Fitting a minibinder to a Rit1 DUSP-like domain

A tyrosine sits partway along a strand of our target, with a leucine and a histidine next in line and a helix nearby. The target is a Rit1 DUSP-like domain-containing protein from the flowering plant group Mesangiospermae, and the sequence used here may be just one domain of it.

Target sequence: MFGAAADSADIDCILNCDRESISVSLPSAEAYLHLPTLSSKFDRFSLFNNLHSAVNFAQLNLSQGKRLLVCCDNGEDISVCVCLAILMSLFDEKGTYDDGKSFSVTRVTKWDMRRRLVYVCKFATNARPSRGNLRQVFNFLIAGNGVQQSPIDETTLHPQDLKNLDRICL

Starting minibinder, 72 residues: MIEIRDGRVTVRSPKGRIVFEAPAREVNVRAEKRDGQYLAVIRRGESMELILRISRAEYERVKALIEREVAR

Predicted starting complex, target first:
Amino acid sequence: MFGAAADSADIDCILNCDRESISVSLPSAEAYLHLPTLSSKFDRFSLFNNLHSAVNFAQLNLSQGKRLLVCCDNGEDISVCVCLAILMSLFDEKGTYDDGKSFSVTRVTKWDMRRRLVYVCKFATNARPSRGNLRQVFNFLIAGNGVQQSPIDETTLHPQDLKNLDRICL
Amino acid sequence: MIEIRDGRVTVRSPKGRIVFEAPAREVNVRAEKRDGQYLAVIRRGESMELILRISRAEYERVKALIEREVAR
């Protein structure tokens, strides 16, 4: 239940991933997308199938300088995963919006996804994304990343770091 | 920008990127006026609902497109 009314005064666009739509009383919002998404416990592909639409909606609105709220029923899992997919797809490693420029020229790794997840969790302190939903995010990102894979040392992770990431999120 | 042509509904960003696309037979497109605002509402059954605030000019254009498609 993260539709904090005070925060909505500064929100231009809403991406709602809850199974239930919110009230259509959105006089302050300029855009609303409802993508009812099931937990991976009930549907292993629900999030994966919705991420393309979610990222496209985010791109439409963020490219225009609008502020986006991503929500689900409790804000702990699905909305965190959608936020991560948006962050990876449309923002550079410093958290600056770049319309997917960095994503288009950089190989997607589990280490980079994990690093960005830690960043998201600093702001969403109740975040508890499931391994199944995180797997769907990674699968979405590698499928959508059309970068010709080259052996760039800059993207190579230390094996120890990769094991730690798998223990927590993947 | 919302377009309905060749049996497809597309929504494009100001930069021209397609941000939604589907066969027109799979979606319901409506132009609505609520509380002095003009809206385009696109639904794909129960799997997706997209609501965009649009200009009056876009509203009139979308209404005309919908009326033409209903006649198909």
């Amino acid at each position: 239940m993260f539709g904090a009314a005070a925060d909505s005064a500064d929100i231009d666009c809403i991406l709602n991933c809850d199974r239930e739509s919110i009230s259509v009383s959105l006089p302050s919002a300029e855009a609303y997308l409802h993508l009812p998404t099931l937990s991976s416990k009930f549907d292993r592909f629900s999030l994966f199938n919705n991420l393309h639409s979610a990222v496209n909606f985010a791109q439409l609105n963020l490219s225009q300088g609008k502020r986006l709220l991503v929500c689900c029923d409790n804000g702990e899992d699905i909305s965190v995963c959608v936020c991560l997919a948006i962050l990876m797809s449309l923002f550079d490693e410093k958290g600056t919006y770049d319309d997917g420029k960095s994503f288009s020229v950089t190989r997607v790794t589990k280490w980079d996804m994990r690093r960005r997840l830690v960043y998201v969790c600093k702001f969403a302190t109740n975040a508890r994304p499931s391994r199944g939903n995180l797997r769907q995010v990674f699968n979405f990102l590698i499928a959508g990343n059309g970068v010709q894979q080259s052996p760039i040392d800059e993207t190579t992770l230390h094996p120890q770091d990769l094991k730690n990431l798998d223990r927590i999120c993947l | 920008m919302i377009e309905i042509r060749d049996g497809r509904v597309t929504v494009r960003s100001p930069k021209g990127r397609i941000v939604f696309e589907a066969p027109a037979r799979e979606v319901n497109v409506r132009a609505e006026k609520r509380d002095g605002q003009y809206l385009a509402v696109i639904r794909r059954g129960e799997s997706m609902e997209l609501i965009l605030r649009i200009s009056r000019a876009e509203y009139e254009r979308v209404k005309a497109l919908i009326e033409r498609e209903v006649a198909r």

Every structure and binding effect described here is computed, and none is measured.

At the start, the binder's sixth strand lies alongside the strand carrying target Tyr32. Binder Glu49, Ile51 and Arg53 form backbone hydrogen bonds with target His34, Tyr32 and Glu30 respectively, while binder Met48 and Leu50 rest against target Leu33 and its neighbours. Binder Pro14, Arg17 and Val19 meet the target helix. Each variant is made from the baseline, the best design so far, and edits always name binder residues.

The first variant is Ser13Ala+Arg53Met, and its predicted affinity is diminished versus the baseline. Binder position 13 only grazes target Leu60 either way. Met53 keeps the backbone pairing and packing with target Glu30 but lacks the arginine's hydrogen bond to the backbone of target Pro27. A greasy side chain may suit this polar spot poorly, though either edit could be responsible. Both are dropped.

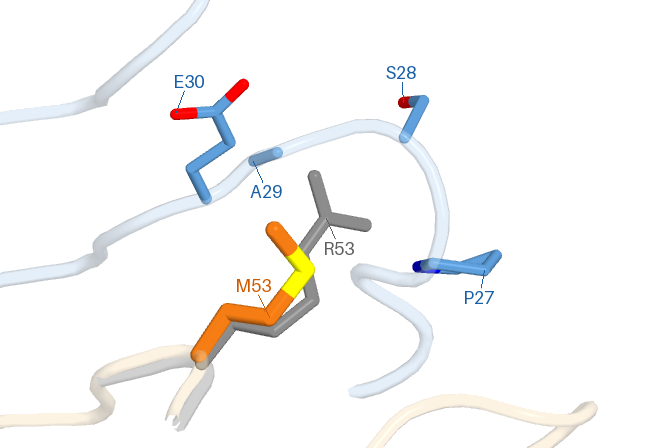
Arg53Met beside target Pro27, Ser28, Ala29 and Glu30, with the old side chain in gray, the new one in orange and target residues in blue. Dashes in these pictures mark polar contacts in a single prediction; only those that persist from model to model count as bonds in the text.

The predicted affinity conferred by Glu49Leu exceeds that of the baseline. Both residues hydrogen-bond to target His34 through the backbone, so the contacts do not explain the gain. Leucine may sit more comfortably in a strand, or shedding a negative charge may help. Leu49 joins the baseline.

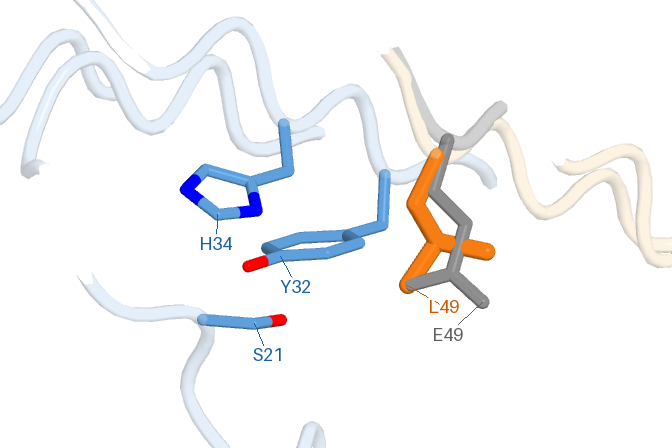
Glu49Leu with target Ser21, Tyr32 and His34.

The sequence containing Glu46Gln+Leu50Met is modelled to bind with about unchanged tightness. Binder position 46, in a loop, stays at the fringe of target Pro36. Leu50 lies against target Leu33 and Phe57, whereas methionine keeps only Leu33, and binder Val19 picks up a contact with target Asn56. The loss and gain may offset each other, and the baseline stays as it is.

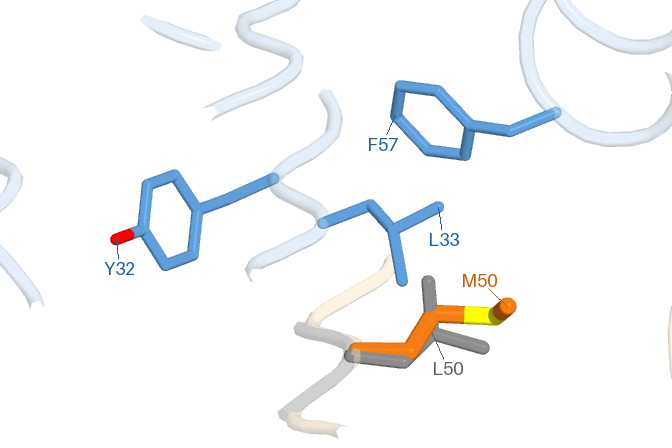
Leu50Met with target Tyr32, Leu33 and Phe57.

If the binder is edited by Ile18Thr, it is expected to bind about as strongly. This loop residue only skims target Asn56, whether hydrophobic or polar, which probably leaves little to gain or lose. The edit is not adopted here.

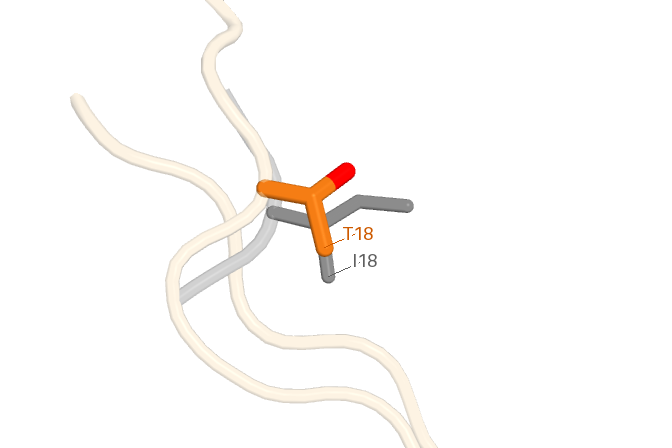
Ile18Thr, with no target residue close enough to be drawn.

For Lys15Glu+Leu50Met, the affinity prediction points up. Binder position 15 has no lasting contact with the target before or after, and Met50 again keeps target Leu33 while giving up Phe57. Since Leu50Met brought no gain alongside Glu46Gln, the charge reversal at 15 is a plausible contributor, perhaps through longer-range electrostatics or the shape of its loop. The contacts cannot settle that, and both edits enter the baseline together.

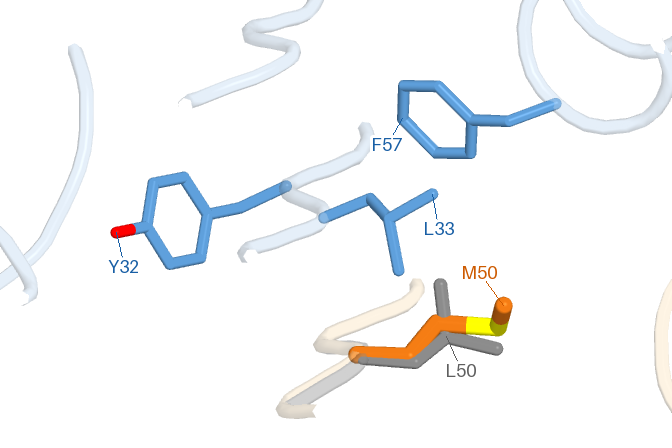
Leu50Met in this variant, shown with target Tyr32, Leu33 and Phe57.

With Ile51Val, the baseline's predicted affinity is roughly retained. Valine is one carbon shorter but has the same branching next to the backbone that suits a strand. It preserves both the backbone pairing and the packing with target Tyr32, so the extra carbon seems dispensable. The baseline keeps Ile51.

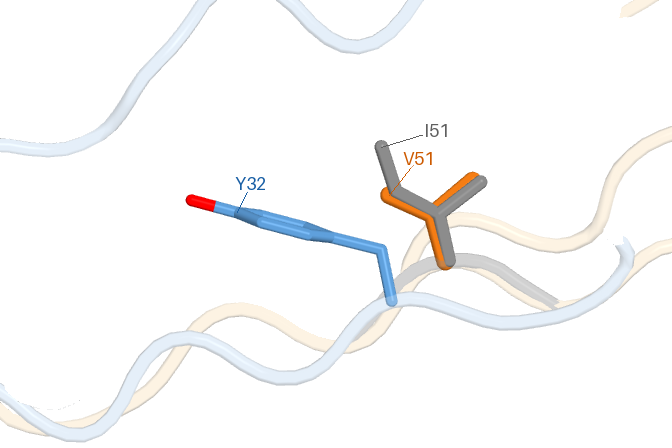
Ile51Val against target Tyr32.

The computed affinity conferred by Ser47Ala trails that of the baseline by a wide margin. Binder Ser47, early in the sixth strand, lightly brushes target His34, Leu35 and Pro36, while alanine settles against Pro36. That hardly accounts for so large a loss. Serine's small polar side chain may help shape the binder where loop becomes strand, and it stays.

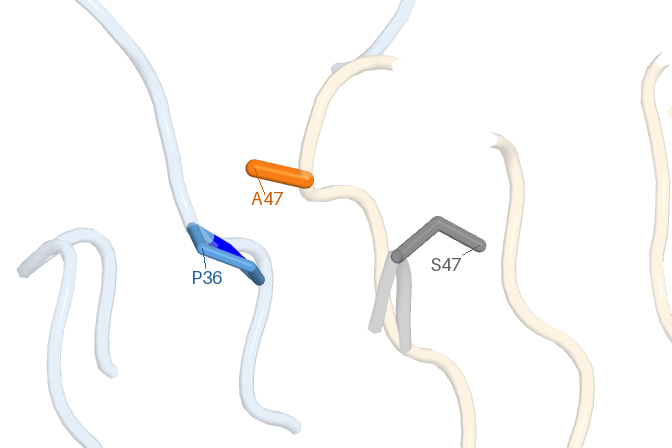
Ser47Ala next to target Pro36.

The sequence containing Arg17Tyr+Ile51Lys is predicted to bind far more loosely. In the baseline, binder Arg17 leans on target Gln59 and forms a salt bridge with target Asp99, while Ile51 pairs with and lies against target Tyr32. The variant cannot be placed reliably on the target, so its contacts are unknown. Tyrosine cannot supply the salt bridge, and lysine puts a charge where a hydrophobic side chain sat. Either could hurt, and neither is kept.

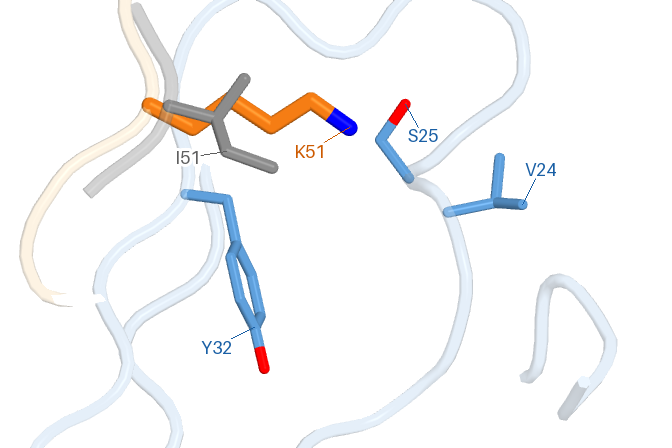
Ile51Lys laid onto the earlier design's pose, with target Val24, Ser25 and Tyr32.

If the binder receives Val19Asp+Arg34Glu+Ser47Asn, it is expected to bind far less strongly. Beforehand, Val19 sits against target Leu60, Arg34 just reaches target Val24, and Ser47 skirts target His34 to Pro36. Afterwards there is again no trustworthy arrangement of the complex. Pressing a charged aspartate against a leucine would be costly, but position 47 has already proved sensitive and the charge reversal at 34 may matter too. All three edits are discarded.

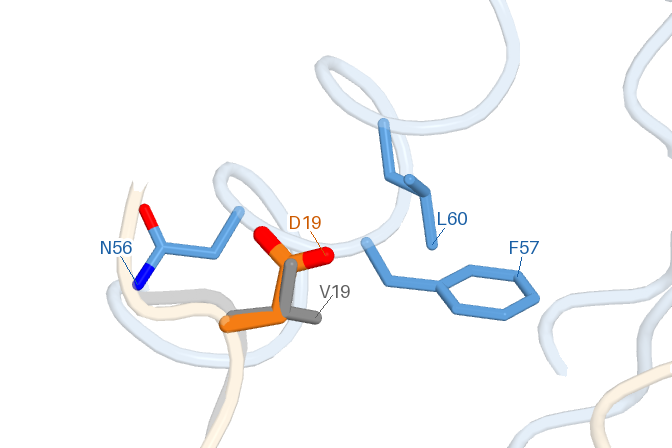
Val19Asp laid onto the earlier design's pose, with target Asn56, Phe57 and Leu60.

For Met48Gln, the affinity prediction points sharply down. Methionine spans target Leu33 and Leu35, whereas glutamine holds only Leu35, and binder Ser47 now rests on target Pro36. The two side chains are similar in length, so the likely problem is chemistry: a polar amide is a poor partner for a pair of leucines. Met48 stays.

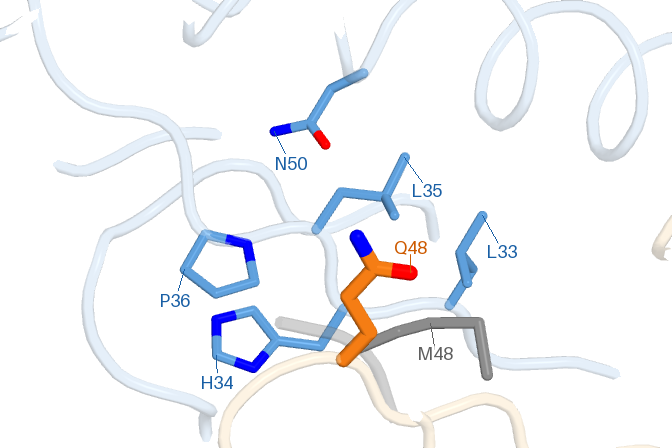
Met48Gln with target Leu33, His34, Leu35, Pro36 and Asn50.

With Ile18Thr+Leu39Arg+Arg53Asp, predicted affinity is improved over the baseline. Thr18 still only skims target Asn56. Arg39 comes just within reach of target Leu26 and Pro27, where leucine had no consistent contact. Asp53 keeps the backbone pairing and packing with target Glu30 but gives up the arginine's hydrogen bond, which in this baseline goes to the backbone of target Ala29.

That bond is evidently not essential. Ile18Thr alone made little difference earlier, which suggests the gain involves position 39, position 53 or both, though they cannot be separated. All three edits are carried forward.

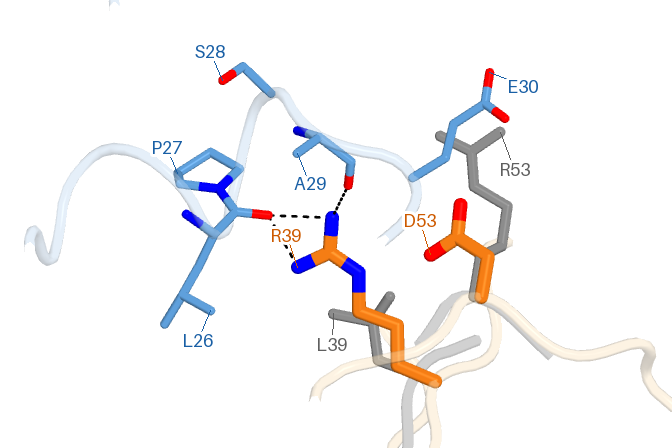
Arg53Asp and Leu39Arg along the target stretch from Leu26 to Glu30.

The modelled affinity conferred by Arg39Met falls far short of the baseline's. Arginine makes only glancing contact with target Leu26 and Pro27, yet with methionine the binder has no dependable placement. Such light contact does not explain the drop. The positive charge or polar tip may matter, possibly by supporting the binder's own structure. Arg39 remains.

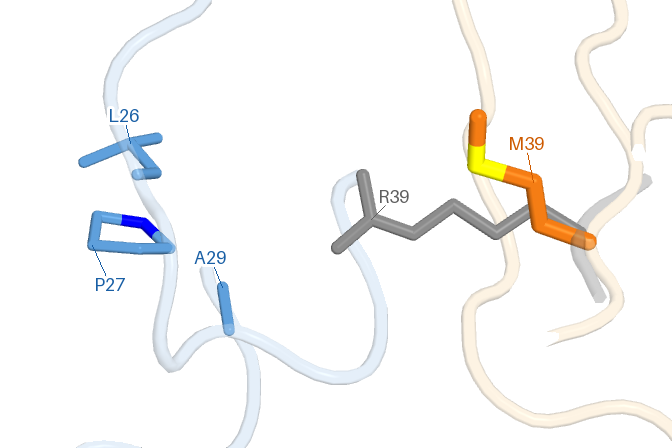
Arg39Met near target Leu26, Pro27 and Ala29.

The sequence containing Arg17Tyr as its only edit is predicted to bind more loosely. Tyrosine still lies against target Gln59 and adds hydrogen bonding to the backbone of target Gln59 and Leu60, but the salt bridge to target Asp99 is gone. The charge pair appears to be worth more than what replaces it, and the baseline keeps Arg17.

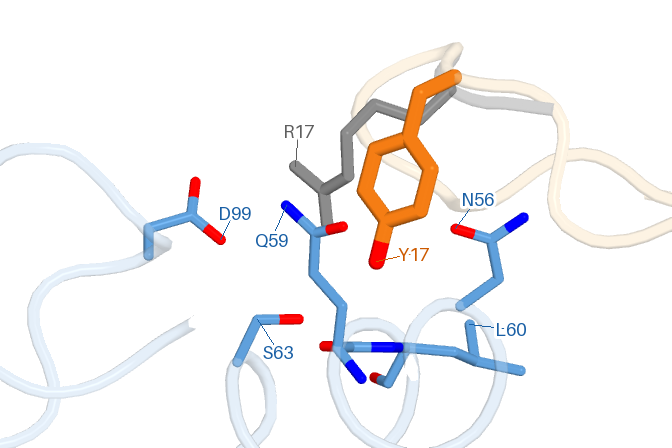
Arg17Tyr with target Asn56, Gln59, Leu60, Ser63 and Asp99.

If the binder is edited by Leu49Ala+Ile51Gln, it is expected to bind roughly as strongly. Ala49 keeps the backbone bond to target His34 and gains contact with target Ile22. Ile51 in this baseline packs against target Leu26 and Tyr32. Glutamine keeps Leu26 and the backbone pairing with Tyr32, but trades packing on the tyrosine for hydrogen bonds to the backbone of target Pro27 and Ala29. With the strand pairing intact, these exchanges seem to balance. Neither edit is taken up.

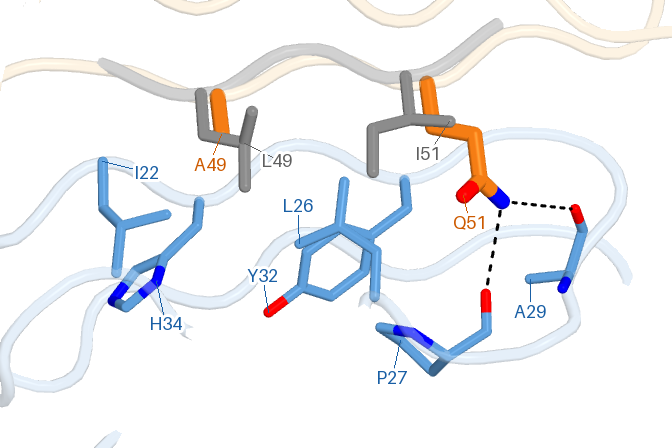
Ile51Gln and Leu49Ala with target Ile22, Leu26, Pro27, Ala29, Tyr32 and His34.

For Ser13Ala+Pro14Thr+Arg17Tyr, the affinity prediction points steeply down. Position 13 still grazes target Leu60, Thr14 loses proline's faint contact with target Leu60 and Gln64, and Tyr17 again swaps the salt bridge to target Asp99 for hydrogen bonds to the helix backbone. The loss is larger than with Arg17Tyr alone, so the other edits probably add to it, perhaps because removing a rigid proline loosens the loop. The baseline is unchanged.

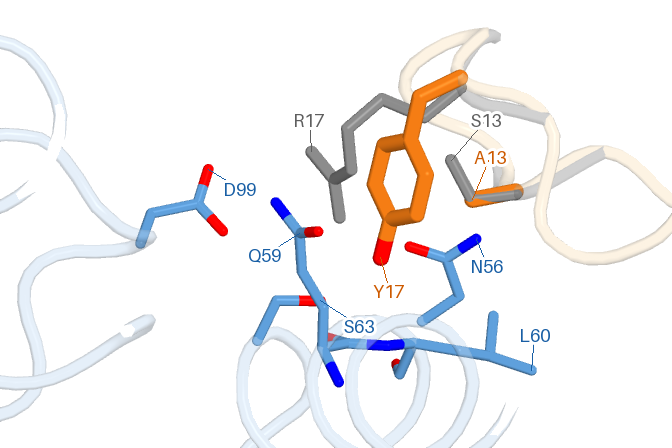
Arg17Tyr and Ser13Ala with target Asn56, Gln59, Leu60, Ser63 and Asp99.

The best design overall is therefore the starting binder with Lys15Glu+Ile18Thr+Leu39Arg+Glu49Leu+Leu50Met+Arg53Asp. It is predicted to bind far better than the start, and its interface is modelled with confidence.

Final sequence: MIEIRDGRVTVRSPEGRTVFEAPAREVNVRAEKRDGQYRAVIRRGESMLMILDISRAEYERVKALIEREVAR

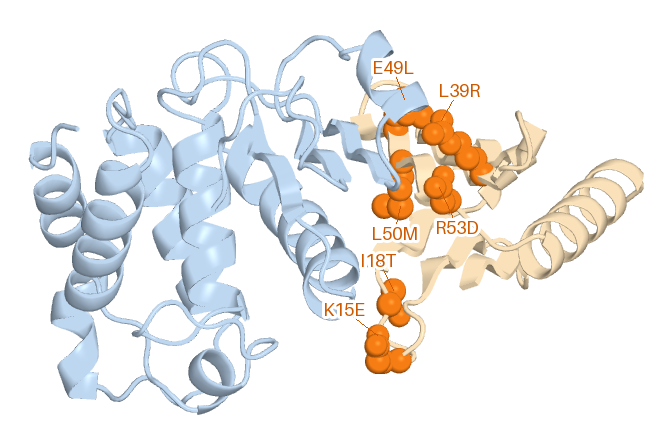
The whole final complex, with the target in pale blue, the binder in pale orange and the side chains that differ from the start as orange spheres.

Against this target, the predictions favour a binder strand whose positions 49, 51 and 53 pair through the backbone with target His34, Tyr32 and Glu30. Side chains there have some freedom. Leucine is preferred to glutamate at 49, isoleucine and valine both serve at 51, and Ala49 with Gln51 does about as well. Aspartate is accommodated at 53. The residues facing target Leu33 and Leu35 are best kept hydrophobic, with methionine at binder position 48 and methionine or leucine at 50.

Away from that strand, the predictions favour binder Arg17 reaching target Asp99, and the best design keeps hydrophobic Val19 against target Asn56 and Leu60. They also strongly favour keeping binder Ser47 and Arg39, however little these touch the target. The clearest things to avoid are a polar amide at 48, tyrosine at 17, alanine at 47 and methionine at 39. Aspartate at 19, lysine at 51 and the loss of binder Pro14 are suspect as well, though each appears only in combination with other edits.